Q: The target is a DUF4249 family protein with this sequence: MNADLKRIVFILSVTTLMISCREEIIEPGNLIGKINEPVQLRENNSYMFLLNAENLTMDMSVPLYLNSIRTRFSIKLIGYESGYTSVAVQDNHDMEKFSYFINREISYYTELLDGYVPATIKIRTNEFTGQIQIEFRKTL

The starting binder is a nanobody, numbered sequentially along its chain rather than by an antibody scheme: QVQLVESGGGLVRTGGSLRLSCAASGSSSFGFVFKWYRQAPGLQREWIATIYPNGRTDYASSVEGRFTGSRENEETVYLYLNNLEPEDTAVYYCEVRDLFSGESYWGQGTQVTVSS

Computed backbone of the complex, before any changes:
């Protein structure tokens, strides 16, 4: 660590810090699904959306960053009480290729998205209460 | 409500390997976030790894490259300890956190001892 960097680290340590103590144990940031705060998890060729909703109305458009033409799409819903959620999937030319509408309790739903790369997911809720997981995963 | 069963600790020689497991039983809407910690005698508890519901795993720099976390299913994770050194000797703990409630549960720990 050069002199200027040592000075910056020292000052931060005195005021707030812990950046120079970056060598200490550093836990990942909070990734808890607070009510009405969606959690997004990405891993090699997968995307997972998790939401614990209570009377939520929202509209999201999210890039998926997938690179496969064979993708398993799934929805898990627990504790549906009210409202709706709609999900639309677009390819890399903004063409809607798939949609699913949720306004009741459902069984675990799964679908093979074949022949295109899912590029964008649009998730809309309207006064929705329930816990939902949406996943895209490359199929072997 | 969540019960944790940790296992896989033991005595191993330097350079050896162990597999720790943590199984959470009990009701959960979705998967759990699993965290691994260790505590050597006289030291603070050290975070080692976090295993997310989708299988993504984050590691502390002290163990990255030697330890590998994996997720078998929504309730069970493993921690593979490779190239063990005497300084890895500690009690290894699993914490499980319910993703939505934020409730946290701890195991009793499993002893790992690395002999020279």
């Amino acid at each position: 660590m050069n002199a200027d960097l040592k000075r910056i680290v020292f000052i931060l340590s005195v005021t707030t810090l812990m950046i120079s103590c970056r060598e200490e144990i550093i836990e990942p940031g909070n990734l808890i699904g607070k009510i009405n705060e969606p959690v997004q998890l990405r891993e090699n060729n997968s995307y997972m959306f998790l939401l614990n909703a209570e009377n939520l109305t929202m509209d999201m458009s999210v890039p998926l960053y997938l690179n496969s033409i064979r993708t398993r799409f799934s929805i898990k819903l627990i504790g549906y009480e009210s409202g709706y959620t709609s999900v639309a999937v677009q390819d890399n030319h903004d063409m809607e290729k798939f949609s699913y509408f949720i306004n009741r309790e459902i069984s675990y739903y799964t679908e093979l998205l074949d022949g295109y790369v899912p590029a964008t997911i649009k998730i809309r809720t309207n006064e929705f209460t329930g816990q939902i997981q949406i996943e895209f995963r490359k199929t072997l | 409500q969540v019960q944790l069963v940790e296992s896989g600790g033991g005595l191993v020689r330097t350079g050896g390997s162990l597999r720790l497991s943590c199984a959470a039983s009990g009701s959960s809407s979705f998967g759990f976030v699993f965290k691994w910690y260790r505590q050597a005698p006289g030291l603070q508890r050290e975070w080692i790894a976090t295993i997310y519901p989708n299988g993504r795993t984050d590691y502390a720099s002290s163990v990255e490259g030697r330890f590998t976390g994996s997720r078998e299913n929504e309730e069970t994770v493993y921690l593979y300890l490779n190239n063990l050194e005497p300084e890895d000797t500690a009690v290894y703990y699993c914490e499980v956190r319910d993703l939505f409630s934020g409730e946290s549960y701890w195991g009793q720990g499993t002893q790992v001892t690395v002999s020279s």

Where do they meet?

A: On several target strands and a neighbouring loop. The binder's F30 in CDR1, Y52, P53 and N54 in CDR2, and F100 in CDR3 lie against the strands. Its K35, Y37 and W47 gather around target E27 in the loop, and its E74 forms a salt bridge with target K76. All structures and effects on binding described here are computed predictions, not laboratory measurements. Each variant is built on the best design so far, called the reference, and compared with it.

Q: Binder F30 rests on target K76, I78 and Q131 to Q133, R97 on target I32, and F100 on target G33, L50 to N52 and Q131. Are F30I, R97K and F100S likely to reinforce the interaction?

A: No, they are predicted to undermine it severely. The variant has no reliable placement on the target. Losing both aromatic rings probably removes much of the buried surface, though the edits' effects cannot be separated.

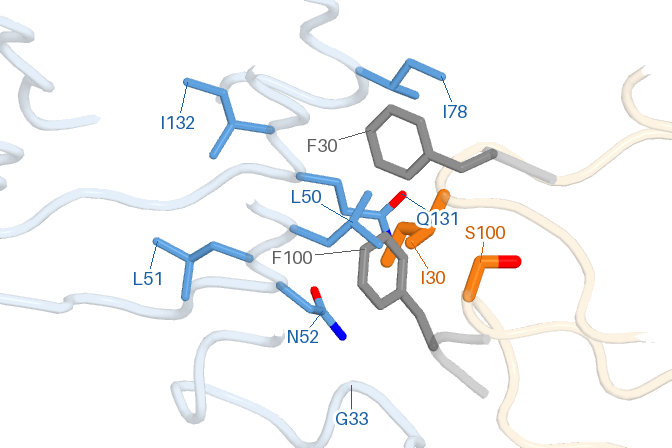
F30I and F100S are overlaid on the reference pose near target L50, I78 and Q131, with old side chains gray, new ones orange and target residues blue. Dashes in these pictures mark polar contacts in a single prediction; a bond that most other predictions lack is treated as absent in the text.

Q: Binder T50, in CDR2, only grazes target P28. Is T50Q, together with F30Y on the strands, expected to enhance or reduce affinity?

A: It is expected to reduce it greatly, and no dependable binding arrangement emerges. The added hydroxyl may fit poorly near target I78, or the longer glutamine may crowd the loop.

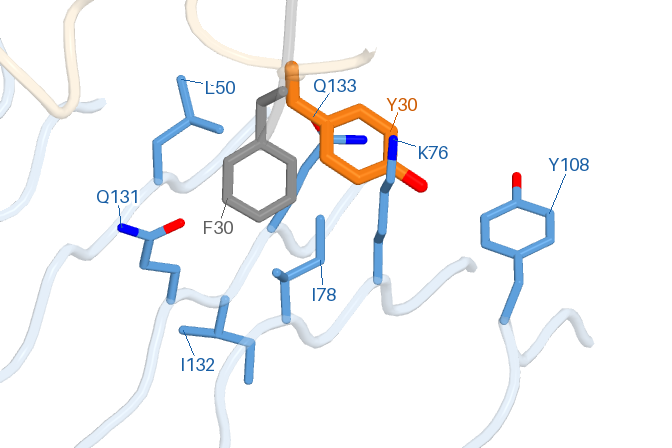
F30Y is overlaid on the reference pose beside target K76, I78 and I132.

Q: Binder S29 lightly brushes target K76 and I78, while D58 has no lasting contact. With S29N, D58N and F100Y, would the complex be more or less stable?

A: Much less stable, according to the prediction, with the new contacts uncertain. Tyrosine keeps the ring at position 100, so its hydroxyl may be unwelcome, but either other edit could be responsible.

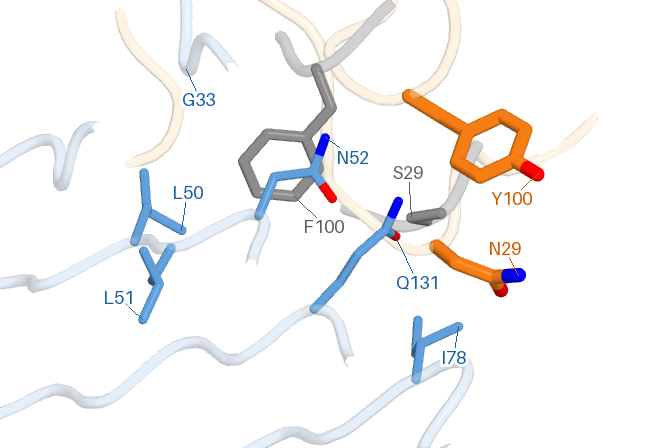
F100Y and S29N are overlaid on the reference pose near target L50, N52 and I78.

Q: Is F100S alone, replacing the ring that lies against target G33 and L50, likely to reinforce the interaction?

A: No, it is likely to weaken it sharply. The binder no longer has a convincing position, and here one edit accounts for it. Serine is presumably too small and polar to cover the surface that phenylalanine spans between loop and strands.

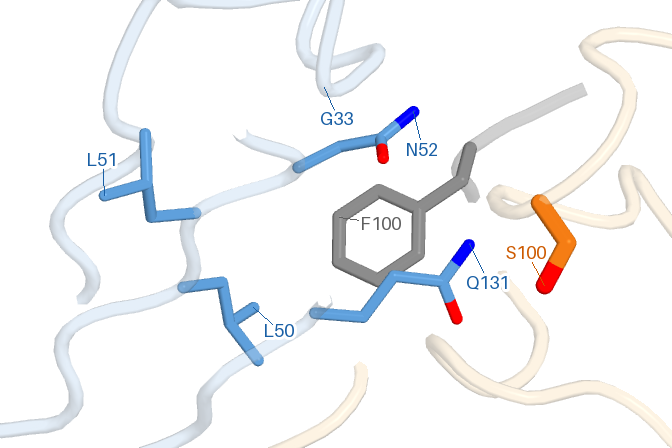
F100S is overlaid on the reference pose among target G33, L50 and N52.

Q: Binder N54 sits against target L41 and M48 and makes a backbone hydrogen bond to target R137. Should N54Q, with R97Q beside target I32, raise or lower affinity?

A: The pair is expected to lower it. Where the glutamines settle is unclear. Extra length at 54 could disturb a close fit, or the reach and charge of R97 could be missed.

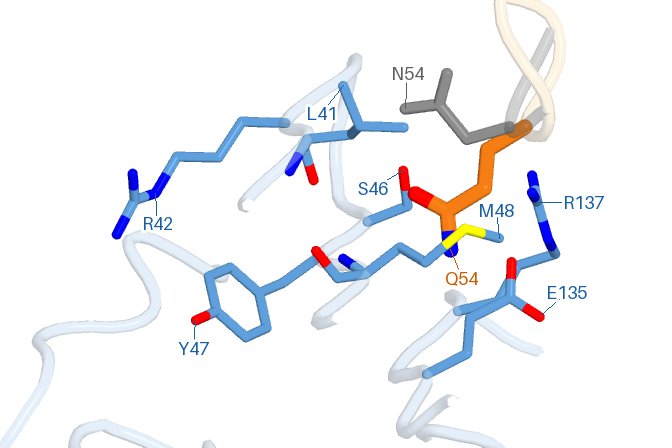
N54Q is overlaid on the reference pose near target L41, M48 and R137.

Q: If F30K alone replaces the ring beside target K76 and I78, is the complex more or less stable?

A: It is modelled as far less stable, without a trustworthy docking position. Lysine gives up a flat, nonpolar face and would bring positive charge near target K76, both plausible costs.

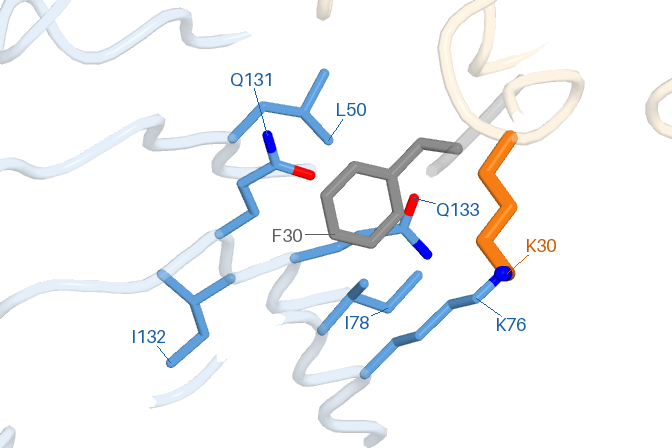
F30K is overlaid on the reference pose beside target K76, I78 and Q133.

Q: Binder Y52 leans on target L41. Is Y52F likely to strengthen the interaction?

A: No, it is predicted to weaken it, leaving the placement uncertain. Only the hydroxyl is removed, which suggests a polar group is useful here. The contact with target L41 does not itself explain the loss.

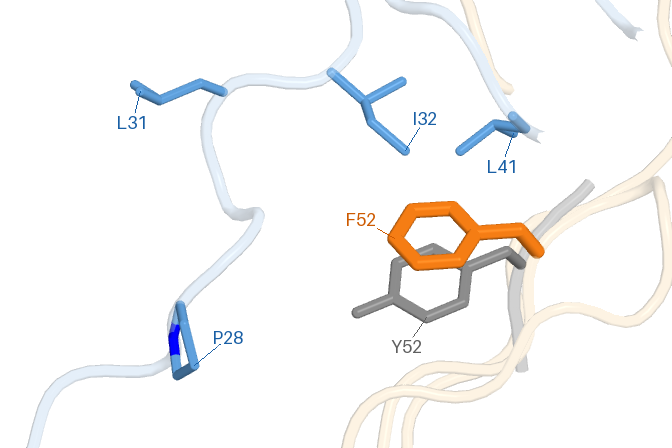
Y52F is shown with target P28, L31, I32 and L41.

Q: Binder R56, in CDR2, just reaches target R42 and E43. Is R56A, combined with F100E beside target L50, expected to be affinity-enhancing or affinity-reducing?

A: Strongly reducing, in the prediction. No clear pose results, but burying a carboxylate against leucine would probably be costly. The share due to R56A is unknown.

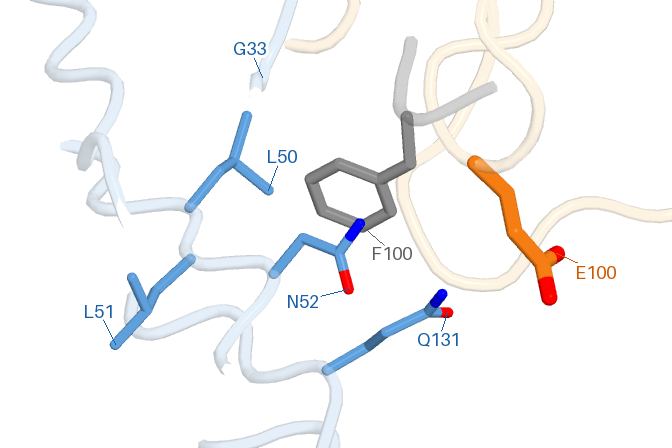
F100E is overlaid on the reference pose near target G33, L50 and Q131.

Q: Y52K and F100R put positive side chains where rings meet target L41 and L50. Would that complex be more or less stable?

A: Far less stable, as computed, and its geometry is unresolved. Long, flexible, charged side chains are probably poor substitutes for rings against these leucines.

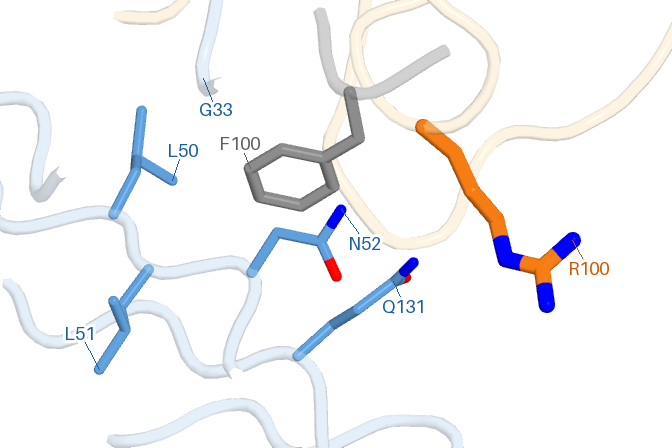
F100R is overlaid on the reference pose beside target L50, L51 and N52.

Q: Binder S28, in CDR1, has no steady partner, while N54 meets target L41, M48 and R137. Are S28N and N54T likely to reinforce the interaction?

A: Yes, the predicted gain is large, and this variant becomes the reference. T54 keeps those contacts and adds packing and a hydrogen bond with target E43, while N28 skims target I78 and Q131. The pose also shifts: F30 gains contact with target L77 and a backbone hydrogen bond to target Q131, and binder L99 reaches target L31. Better overall seating may be the reason, but neither edit can be credited alone.

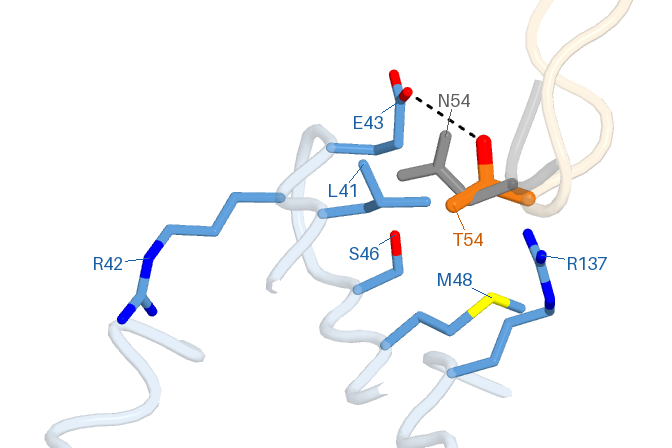
N54T is shown with target L41, E43, M48 and R137.

Q: In this reference, binder P53 lies on target L41 and L50, F100 on target L50 to N52, and F30 in its patch around target I78. Are F30L, P53Y and F100V expected to enhance or reduce affinity?

A: They are expected to reduce it steeply, with no credible pose. Leucine and valine remain hydrophobic, so size and shape may matter too, although a bulky tyrosine in place of proline could also distort CDR2.

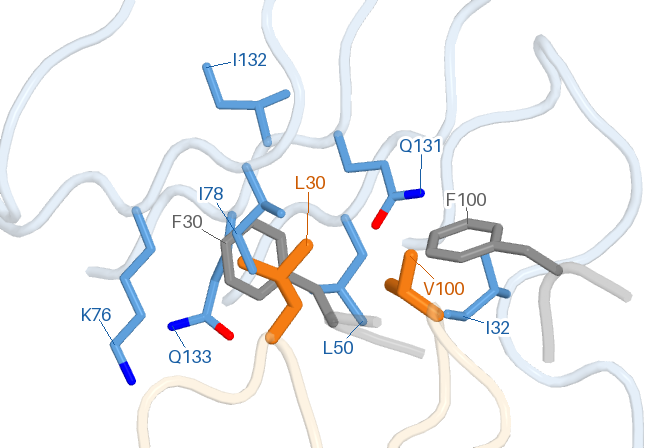
F30L and F100V are shown with target L50, K76, I78 and Q131.

Q: With only F100N, at the contact with target L50 to N52, would the complex be more or less stable?

A: Much less stable by prediction, and the binder cannot be placed with confidence. As with serine, a small polar side chain seems unable to replace the ring's broad contact.

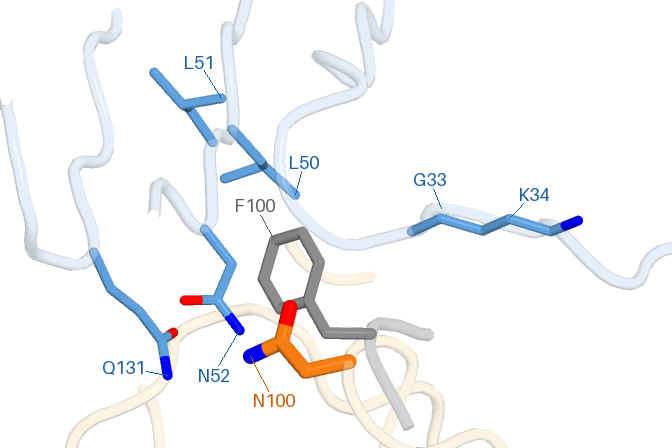
F100N is overlaid on the reference pose near target L50, L51 and N52.

Q: Binder K35 forms a salt bridge with target E27, and F30 spans target K76 to I78 and Q131 to Q133. Are F30S and K35Q likely to strengthen binding?

A: No, they are predicted to undermine it badly. The new contacts are undetermined, but serine lacks the ring and glutamine the charge, so separate anchors may be failing together.

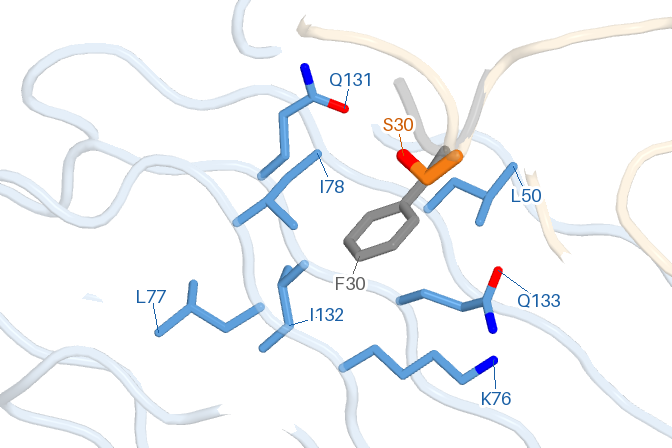
F30S is overlaid on the reference pose among target K76, I78 and Q131.

Q: Binder L99 touches target L31 and shares a backbone hydrogen bond with target G33. P53 lies on target L41 and L50, and T54 bonds to target E43 and R137. Should P53F, T54N and L99F raise or lower affinity?

A: They are expected to lower it greatly. F53 adds target M48, and F99 keeps the backbone bond while trading target L31 for I32, G33, V39 and L50. However, the pose shifts, N54 lacks threonine's hydrogen bonds, F30 loses target Q131, and F100 loses target L51. The larger rings may win local contacts by displacing the existing anchors.

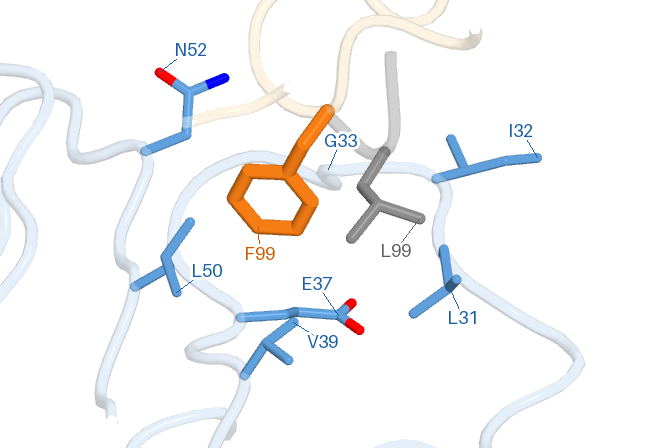
L99F is shown with target I32, G33, V39 and L50.

Q: Binder S29 now grazes target I78 and Q131, while F30 and P53 rest on the strands. Would S29H, F30L and P53A make the complex more or less stable?

A: Far less stable in the prediction, with no settled arrangement. Leucine may underfill the space at 30 and alanine may loosen CDR2, but no edit is isolated.

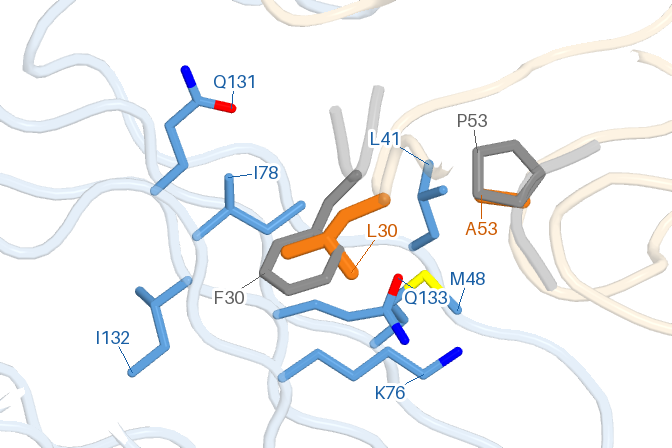
F30L and P53A are shown with target L41, M48, I78 and I132.

Q: Is L99I, where CDR3 meets target L31 and the backbone of target G33, likely to reinforce the interaction?

A: Yes, it is predicted to, and the edit joins the reference. I99 retains both contacts and adds target V39, while F100 picks up target K34. Isoleucine branches closer to the backbone, which may suit this nonpolar surface without adding bulk.

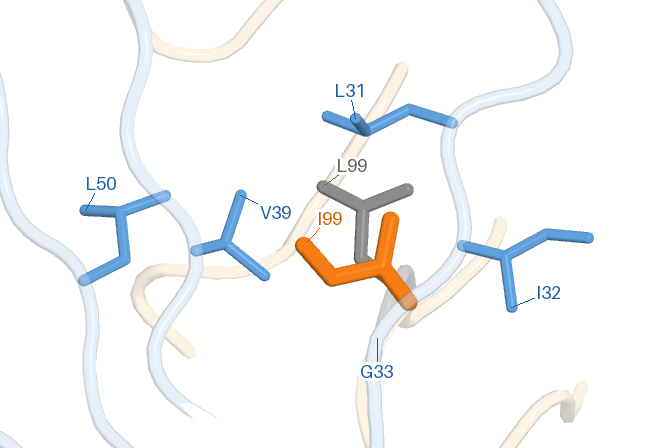
L99I is shown with target L31, G33 and V39.

Q: Binder G31, in CDR1, has no persistent contact. Y52 now hydrogen-bonds to the backbone of target G29, and T54 meets target L41, E43 and M48, bonding to E43. Are G31A, Y52Q and T54N expected to enhance or reduce affinity?

A: They are expected to enhance it, and all are carried forward. A31 still has no steady partner, Q52 only brushes target L31, and N54 exchanges target E43 for a backbone hydrogen bond to target R137. Binder R56 now forms a salt bridge with that E43, F30 gains target L50, and F100 regains target G33. Against that, F30 loses its bond to target Q131, and the CDR3 contacts with target V39 and K34 disappear. The salt bridge or a stiffer CDR1 may outweigh those losses, but the contacts do not single out a cause.

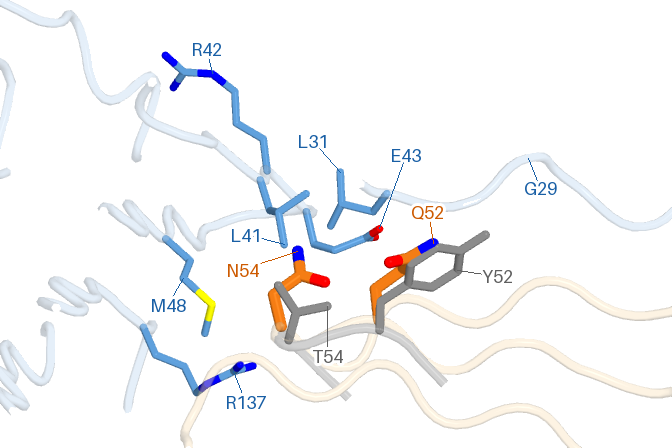
T54N and Y52Q are shown with target G29, L31, L41, E43 and R137.

Q: Which design comes out best overall?

A: The one carrying S28N, G31A, Y52Q and L99I, with position 54 back to asparagine. It has a confidently modelled interface and is predicted to bind far better than the starting nanobody.

Its sequence is: QVQLVESGGGLVRTGGSLRLSCAASGSNSFAFVFKWYRQAPGLQREWIATIQPNGRTDYASSVEGRFTGSRENEETVYLYLNNLEPEDTAVYYCEVRDIFSGESYWGQGTQVTVSS

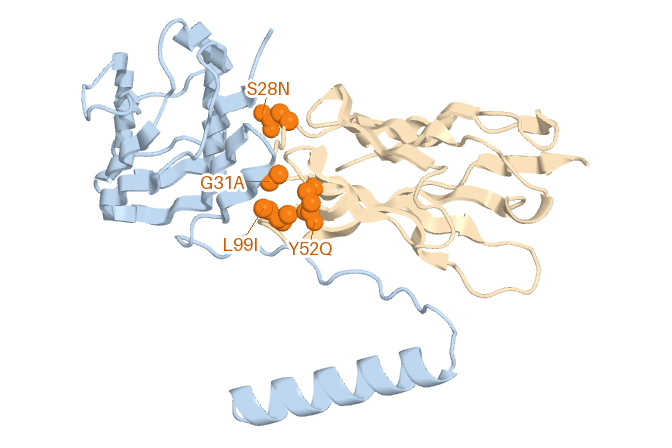
The whole final complex shows the target in pale blue and the binder in pale orange, with side chains that differ from the start as orange spheres.

Q: What does this target want from a binder?

A: The predictions favor phenylalanine at binder positions 30 and 100, covering the strands around target I78 and L50. Every variant that replaces either fares far worse, with F30K, F100S and F100N giving the direct evidence. At 99 they favor isoleucine over leucine, with the backbone bond to target G33 preserved.

In CDR2, the favored designs keep proline at 53 and a compact polar residue at 54, either asparagine or threonine, with target E43 engaged by binder T54 or R56. Position 52 appears to suit a neutral side chain that can hydrogen-bond, such as tyrosine or glutamine. The best design also retains binder K35, Y37 and W47 around target E27, and binder E74 against target K76, although no variant isolates their contributions.

The predictions argue against small, polar or charged replacements for the phenylalanines and, less conclusively, against bulky rings at 53 and 99. They favor modest changes around those anchors that leave both seated on the target.